Scientist: The target is a HAD family hydrolase from Synergistaceae: MIKLFAMDVDGTLTDGGIYMDGSGNELKRFDVQDGQGIALLLRSGVKVVFISGRYSAPTQQRGDNLKISRCINGTDDKLRDLRSLTAEWGITAAETAYAGDDTPDIECIKWSGVGFAVANAHPSVIACADYVTDRCGGRGAVRECADRIIRLNSGEDR

The starting nanobody is: QVQLVESGGGLVRTGGSLRLSCAASGSTSDINAIKWYRQAPGLQREWIATIFTTGSIMYASSVEGRFTGSRENEETVYLYLNNLEPEDTAVYYCEVRFAISDDGYWGQGTQVTVSS

Computed backbone of the complex, before any changes:
């Protein structure tokens, strides 16, 4: 049973676009279907975590709006922080799912019991994933992952 | 070190069925899944199914509903290929997924040929 779904933000929860205005402002676009998937997971008792290698205020705002379990916003080592968090909550690697799109996600994908790659991920991420989504990052890939986790926890994929 | 042996491939007509098997041997204690891939001539290798030691199975959408995985034990899985079409012609490979190690091990593959 998956108890934790952690995910990269840029390129996984978003399409990878970052809108900058030269004055220090930054915008990101998030998909509402991904938000619904996250809400369904939280309601079912699955912890949801964002892990981003760069700090971004929109990332924090999205996590707060969705009331996710933790937002790790600006880490220099995603796997170290993921393992620290799972140890804090008494969750095993086998009980963890991770979704990513680029090479900094590979260690988390391999370490987690279920590794997801989004459809438009870097080829090396796709090669190491346990499931490759049909939908792209920022365009419902996280919703697809959430639906698969719910099926997996219900026993429908046995 | 792990060794993988795929078997069960062959020549079938369109609409036919095959059962592939994947057996892992050697240092197998940390296996948490066996993954199935296929590669048609001139194409990149395609992930098609992941069979976890928990009994859970994930399928690529291209094969979901036609292919069915099962697990005999931690080292041996089957992939039942039903309603085969010529586009399913490929060499089918399995790979072990370890819980901790990032080592990947592949077999030599088993050929599936679907004739019209």
């Amino acid at each position: 049973m998956i108890k934790l779904f952690a995910m990269d933000v840029d390129g996984t929860l978003t399409d990878g676009g970052i809108y900058m205005d030269g004055s220090g402002n930054e915008l990101k676009r998030f998909d509402v279907q991904d938000g619904q998937g996250i809400a369904l997971l939280l309601r079912s008792g699955v912890k949801v975590v964002f892990i981003s290698g760069r700090y971004s205020a929109p990332t924090q705002q999205r996590g707060d709006n969705l009331k996710i379990s933790r937002c790790i916003n600006g880490t220099d080592d995603k796997l170290r922080d993921l393992r620290s968090l799972t140890a804090e909550w008494g969750i095993t690697a086998a009980e963890t799912a991770y979704a990513g799109d680029d090479t900094p996600d590979i260690e988390c994908i391999k370490w987690s019991g279920v590794g997801f790659a989004v459809a438009n991920a870097h080829p090396s991420v796709i090669a190491c994933a346990d499931y490759v989504t049909d939908r792209c990052g920022g365009r419902g890939a996280v919703r697809e992952c959430a639906d698969r986790i719910i099926r997996l926890n219900s026993g429908e994929d046995r | 070190q792990v060794q993988l042996v795929e078997s069960g491939g062959g020549l079938v007509r369109t609409g036919g069925s095959l059962r592939l098997s994947c057996a892992a041997s050697g240092s197998t204690s940390d296996i948490n899944a066996i993954k199935w891939y296929r590669q048609a001539p001139g194409l990149q290798r395609e992930w098609i199914a992941t069979i976890f030691t928990t009994g859970s199975i994930m399928y690529a959408s291209s094969v979901e509903g036609r292919f069915t995985g099962s697990r005999e034990n931690e080292e041996t899985v089957y992939l039942y290929l039903n309603n085969l079409e010529p586009e399913d012609t490929a060499v089918y490979y399995c790979e072990v997924r370890f819980a901790i190690s990032d080592d990947g091990y592949w077999g030599q593959g088993t050929q599936v040929t679907v004739s019209s």

Colleague: All structures and outcomes here are model predictions, so experiments might show different effects on binding.

Scientist: Numbering each chain sequentially, what does S56A in the binder's CDR2 do?

Colleague: It is computed to be favorable, giving us the current lead. Ser56 only grazes the target's Leu152, Asp157 and Arg158, whereas Ala56 packs against Leu152. A methyl plausibly suits that leucine better than a hydroxyl does, although the binder's Met58 loses contact with target Phe116 and Leu152.

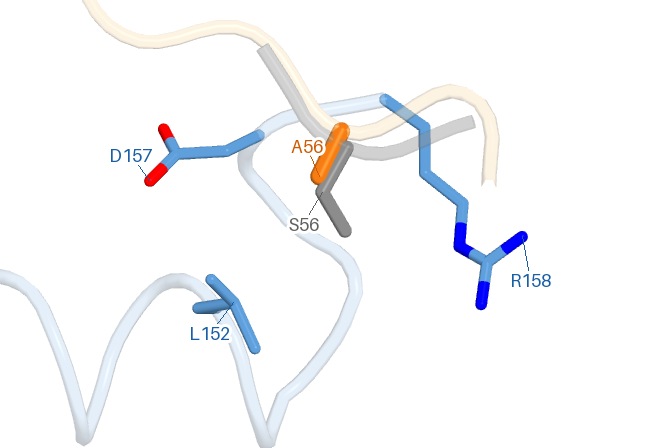
S56A near target Leu152, Asp157 and Arg158, with the old side chain gray, the new one orange and target residues blue. Throughout, dashed lines are the polar contacts of just the one model drawn; the description keeps to bonds found in a majority of the models.

Scientist: What about K35Y, T50A and R97M, one in each CDR?

Colleague: The predicted effect is strongly negative. In the current lead, Lys35 and Thr50 hydrogen-bond to the target backbone at Ala129 and Asp130, respectively. Arg97 bonds to the backbone of Ile109 and Ser112 and forms a salt bridge with Asp130. Removing those polar groups may be the problem, but the variant has no reliable pose to show which matters.

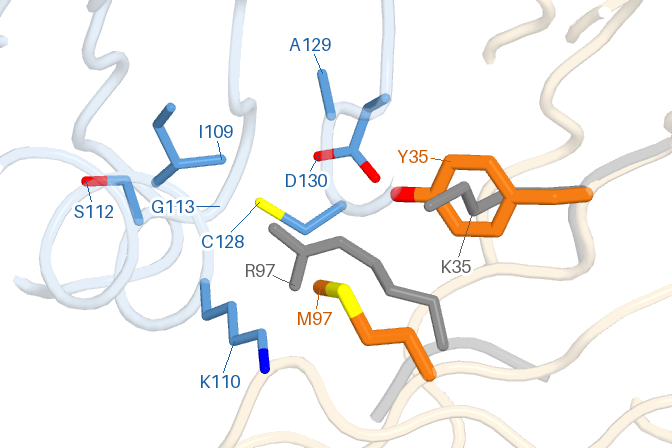
R97M and K35Y laid onto the earlier pose, near target Ile109, Ser112, Ala129 and Asp130.

Scientist: And F52D in CDR2, with A99R and D102Y in CDR3?

Colleague: That combination is computed to be very unfavorable. Phe52 rests against the target's Val114 and Asp130, while Ala99 and Asp102 merely brush Trp111 and Lys110. Asp52 could bring like charges together, but the model cannot place this variant confidently, so that is conjecture.

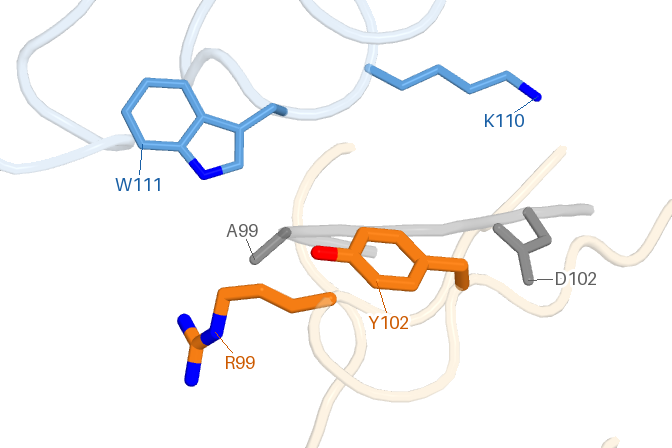
D102Y and A99R laid onto the earlier pose, near target Lys110 and Trp111.

Scientist: How does G104D in CDR3 fare?

Colleague: Its predicted effect is positive, and it joins S56A in the current lead. Neither glycine nor aspartate holds a steady contact with the target here, so the contacts leave the gain unexplained.

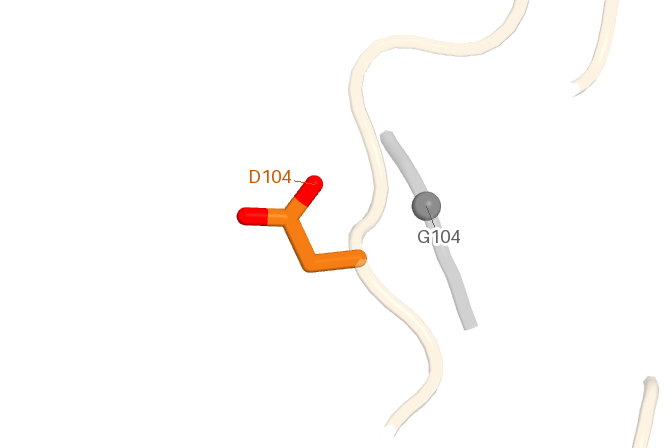
G104D, with no target residue close enough to be drawn.

Scientist: Does A99V in the same loop change anything?

Colleague: It is computed to be about neutral and is not kept. Valine, like alanine, only skims the target's Lys110 and Trp111. The binder's Ile100 gains packing against Trp111, with no evident benefit.

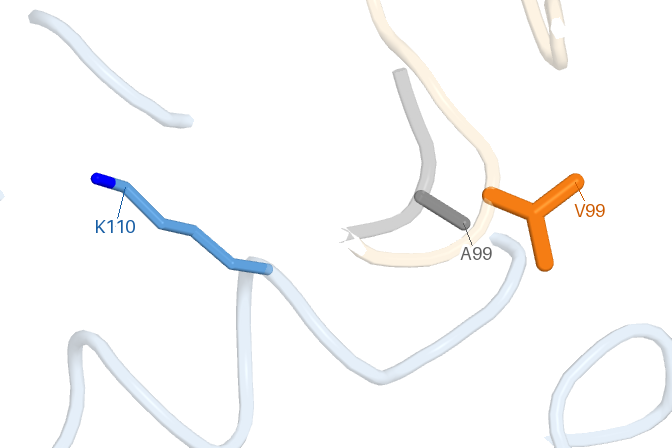
A99V near target Lys110.

Scientist: Suppose CDR3 takes R97N, S101T and D102H together.

Colleague: The predicted effect is negative. Asn97 gives up arginine's backbone bonds and salt bridge, and just grazes target Cys128. His102 gains packing and a backbone hydrogen bond with target Lys110, position 101 still has no steady contact, and Ala56 loses target Leu152. The losses may outweigh the gains, but no substitution is isolated.

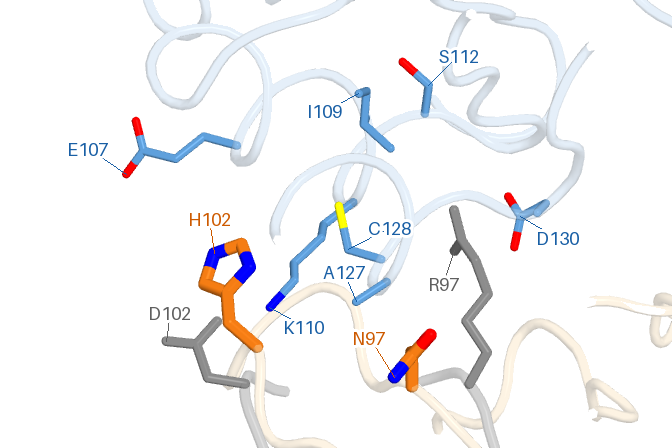
R97N and D102H near target Lys110, Ser112, Cys128 and Asp130.

Scientist: What happens with R97K alone?

Colleague: It is computed to be unfavorable. Lysine keeps the salt bridge to target Asp130, and the binder's Lys35 gains one too. The backbone bonds from position 97 shift from target Ile109 and Ser112 to Ser112 and Gly113. Positive charge alone apparently does not decide the fit here.

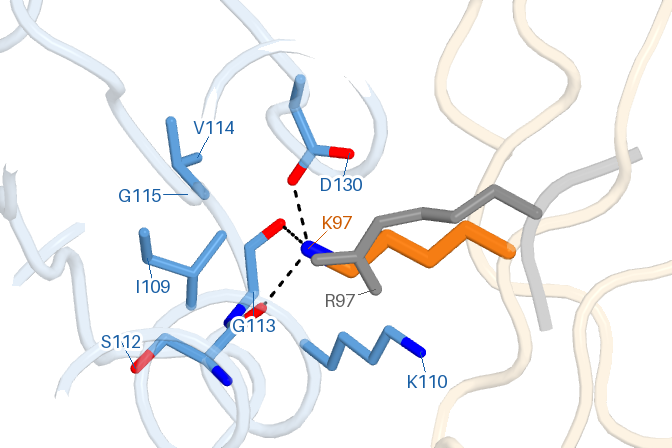
R97K near target Ile109, Ser112, Gly113 and Asp130.

Scientist: What do F52L, G55S and Y59L do in CDR2?

Colleague: Together they have a large negative predicted effect. Leu52 keeps target Val114 but trades Asp130 for Leu152, and Ser55, like glycine, hardly touches the target. Backbone hydrogen bonds vanish between binder position 59 and target Arg148, and between binder Thr54 and target Arg158. Met58 also replaces Ala56 against Leu152. The loop may sit less well, though the blame cannot be divided.

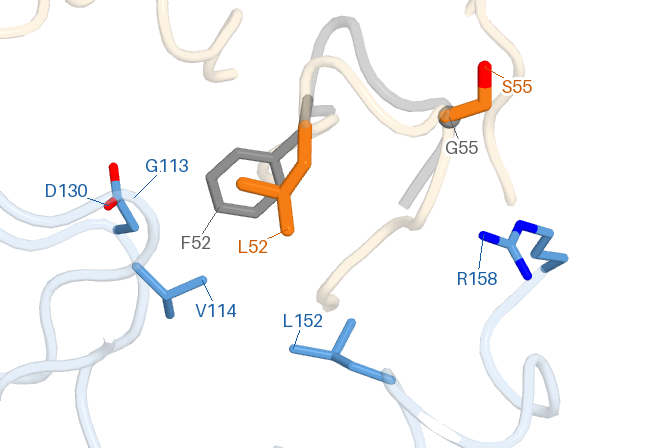
F52L and G55S near target Val114, Asp130, Leu152 and Arg158.

Scientist: How about I57L and M58I in CDR2, plus S101A in CDR3?

Colleague: These are computed to be strongly unfavorable. In the current lead, Ile57 pairs backbone to backbone with target Asp157, Met58 lies against target Val114 and Tyr131, and Ser101 has no steady partner. Altered branching could disturb that fit, but no trustworthy pose emerges to check it.

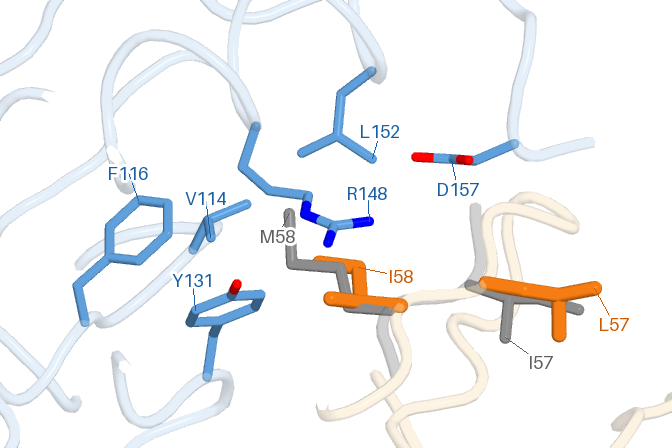
M58I and I57L near target Val114, Tyr131 and Asp157.

Scientist: And R97N, I100G and D102I, all in CDR3?

Colleague: The predicted effect is positive, and all three enter the current lead. Asn97 hydrogen-bonds to target Asp130, whose salt bridge now comes from the binder's Lys35. Gly100 pairs with the backbone of target Trp111, where isoleucine had no steady contact. Ile102 packs against target Glu107, Lys110 and Trp111, while aspartate only brushed Lys110. Framework Tyr37 gains packing on target Ala127, and CDR2 loses some packing. Since R97N also appears in an unfavorable combination, its value may depend on its neighbors.

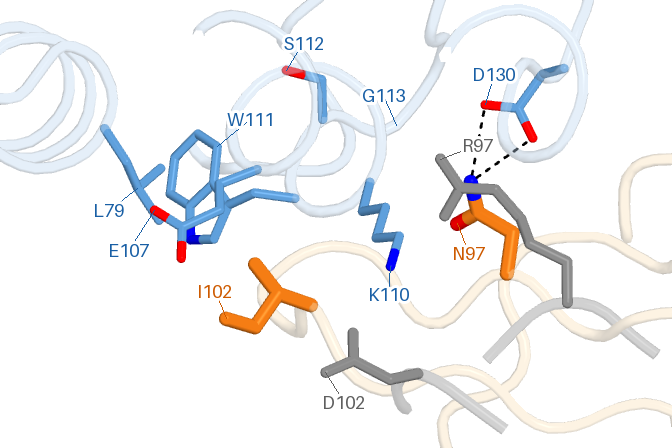
R97N and D102I near target Glu107, Lys110, Trp111 and Asp130.

Scientist: From there, what does N97D do?

Colleague: That substitution is computed to be unfavorable. The amide's hydrogen bond to target Asp130 gives way to a close approach between negative charges. The side chains are similar in shape, so repulsion and the lost bond are the likely causes.

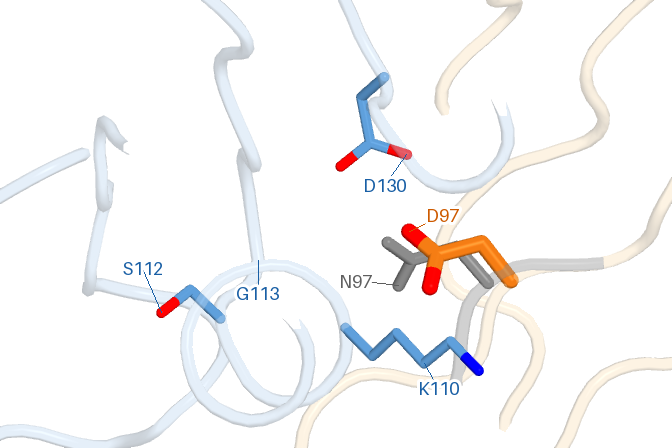
N97D near target Ser112, Gly113 and Asp130.

Scientist: And G100S, in the same loop?

Colleague: The predicted effect is sharply negative. Serine packs against target Trp111 but loses glycine's backbone hydrogen bond to it. Having no side chain probably lets the loop approach or bend as that bond requires.

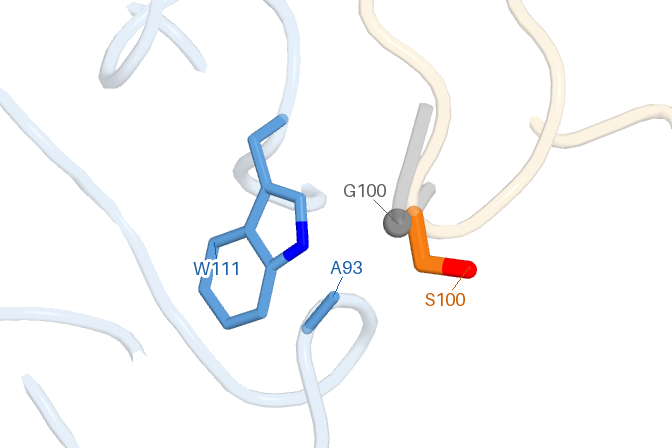
G100S near target Ala93 and Trp111.

Scientist: What comes of K35L in CDR1?

Colleague: It is computed to be highly unfavorable. Lys35 hydrogen-bonds to the target backbone at Cys128 and Ala129, besides its salt bridge and packing with Asp130. Leucine retains only the packing, which suggests that the charged amino group is what this site needs.

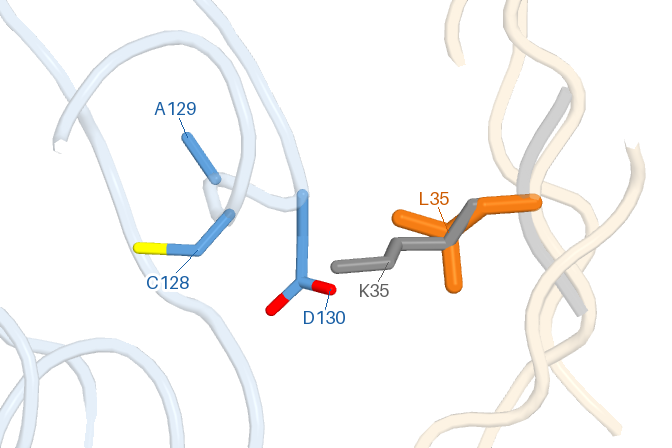
K35L near target Cys128, Ala129 and Asp130.

Scientist: How does F52V in CDR2 compare?

Colleague: It has a large negative predicted effect. Phenylalanine packs against target Val114, whereas valine sits against Asp130 and Tyr131. Asn97 gains a bond to the backbone of target Lys110, but framework Tyr37, Gln44 and Trp47 lose packing with target Ala127, Pro123 and Val132, respectively. The ring may help seat the whole binder.

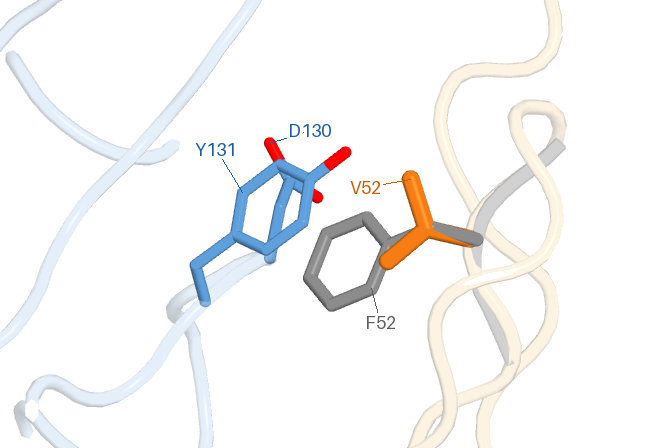
F52V near target Asp130 and Tyr131, with the old binder laid onto the new pose.

Scientist: And I102V in CDR3?

Colleague: The predicted effect is roughly neutral, so the current lead stays. Valine still packs against target Glu107 and Lys110, and isoleucine's extra reach to Trp111 seems dispensable.

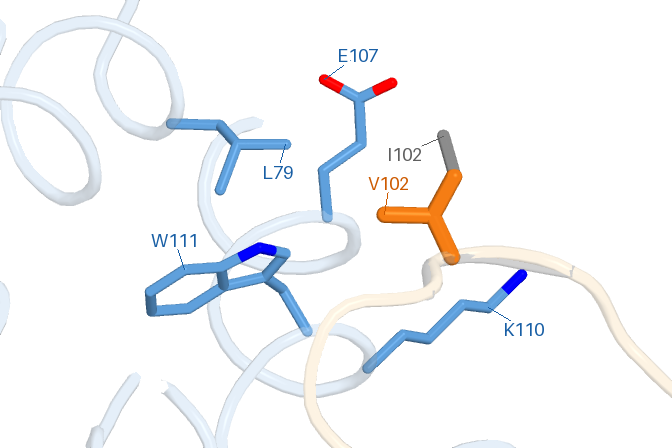
I102V near target Glu107, Lys110 and Trp111.

Scientist: Which design is best overall?

Colleague: The one carrying S56A, R97N, I100G, D102I and G104D. It is computed to be far more favorable than the start, with a confidently predicted interface in which Asp104 now forms a salt bridge with target Lys110.

Its sequence is: QVQLVESGGGLVRTGGSLRLSCAASGSTSDINAIKWYRQAPGLQREWIATIFTTGAIMYASSVEGRFTGSRENEETVYLYLNNLEPEDTAVYYCEVNFAGSIDDYWGQGTQVTVSS

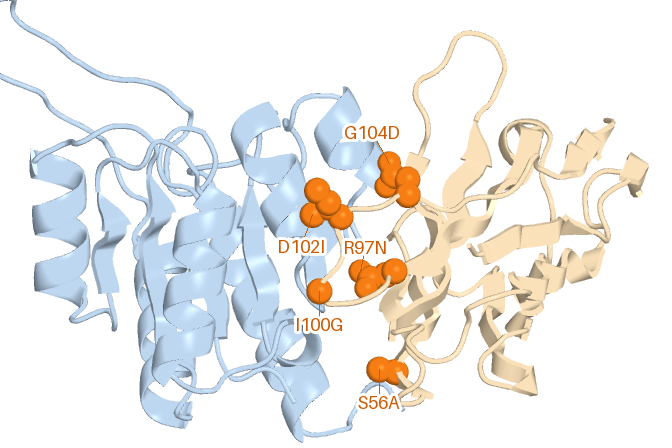
The whole final complex, with the target pale blue, the binder pale orange and side chains that differ from the start as orange spheres.

Scientist: So what does this target want from a binder?

Colleague: The predictions favor polar partners around the target's Asp130 and its neighboring backbone: lysine at binder position 35 and, in the final loop, a neutral amide at 97. Tyr37, Trp47 and Thr50 also bond to that stretch, though none is tested alone. Near target Lys110 and Trp111, they favor glycine at 100, isoleucine or valine at 102, and aspartate at 104. In CDR2, they favor phenylalanine at 52 against target Val114 and alanine at 56, with backbone bonds to target Asp157 and Arg158 intact. They argue against a negative charge at 97, a purely hydrophobic side chain at 35, shrinking 52, or adding even serine's small side chain at 100.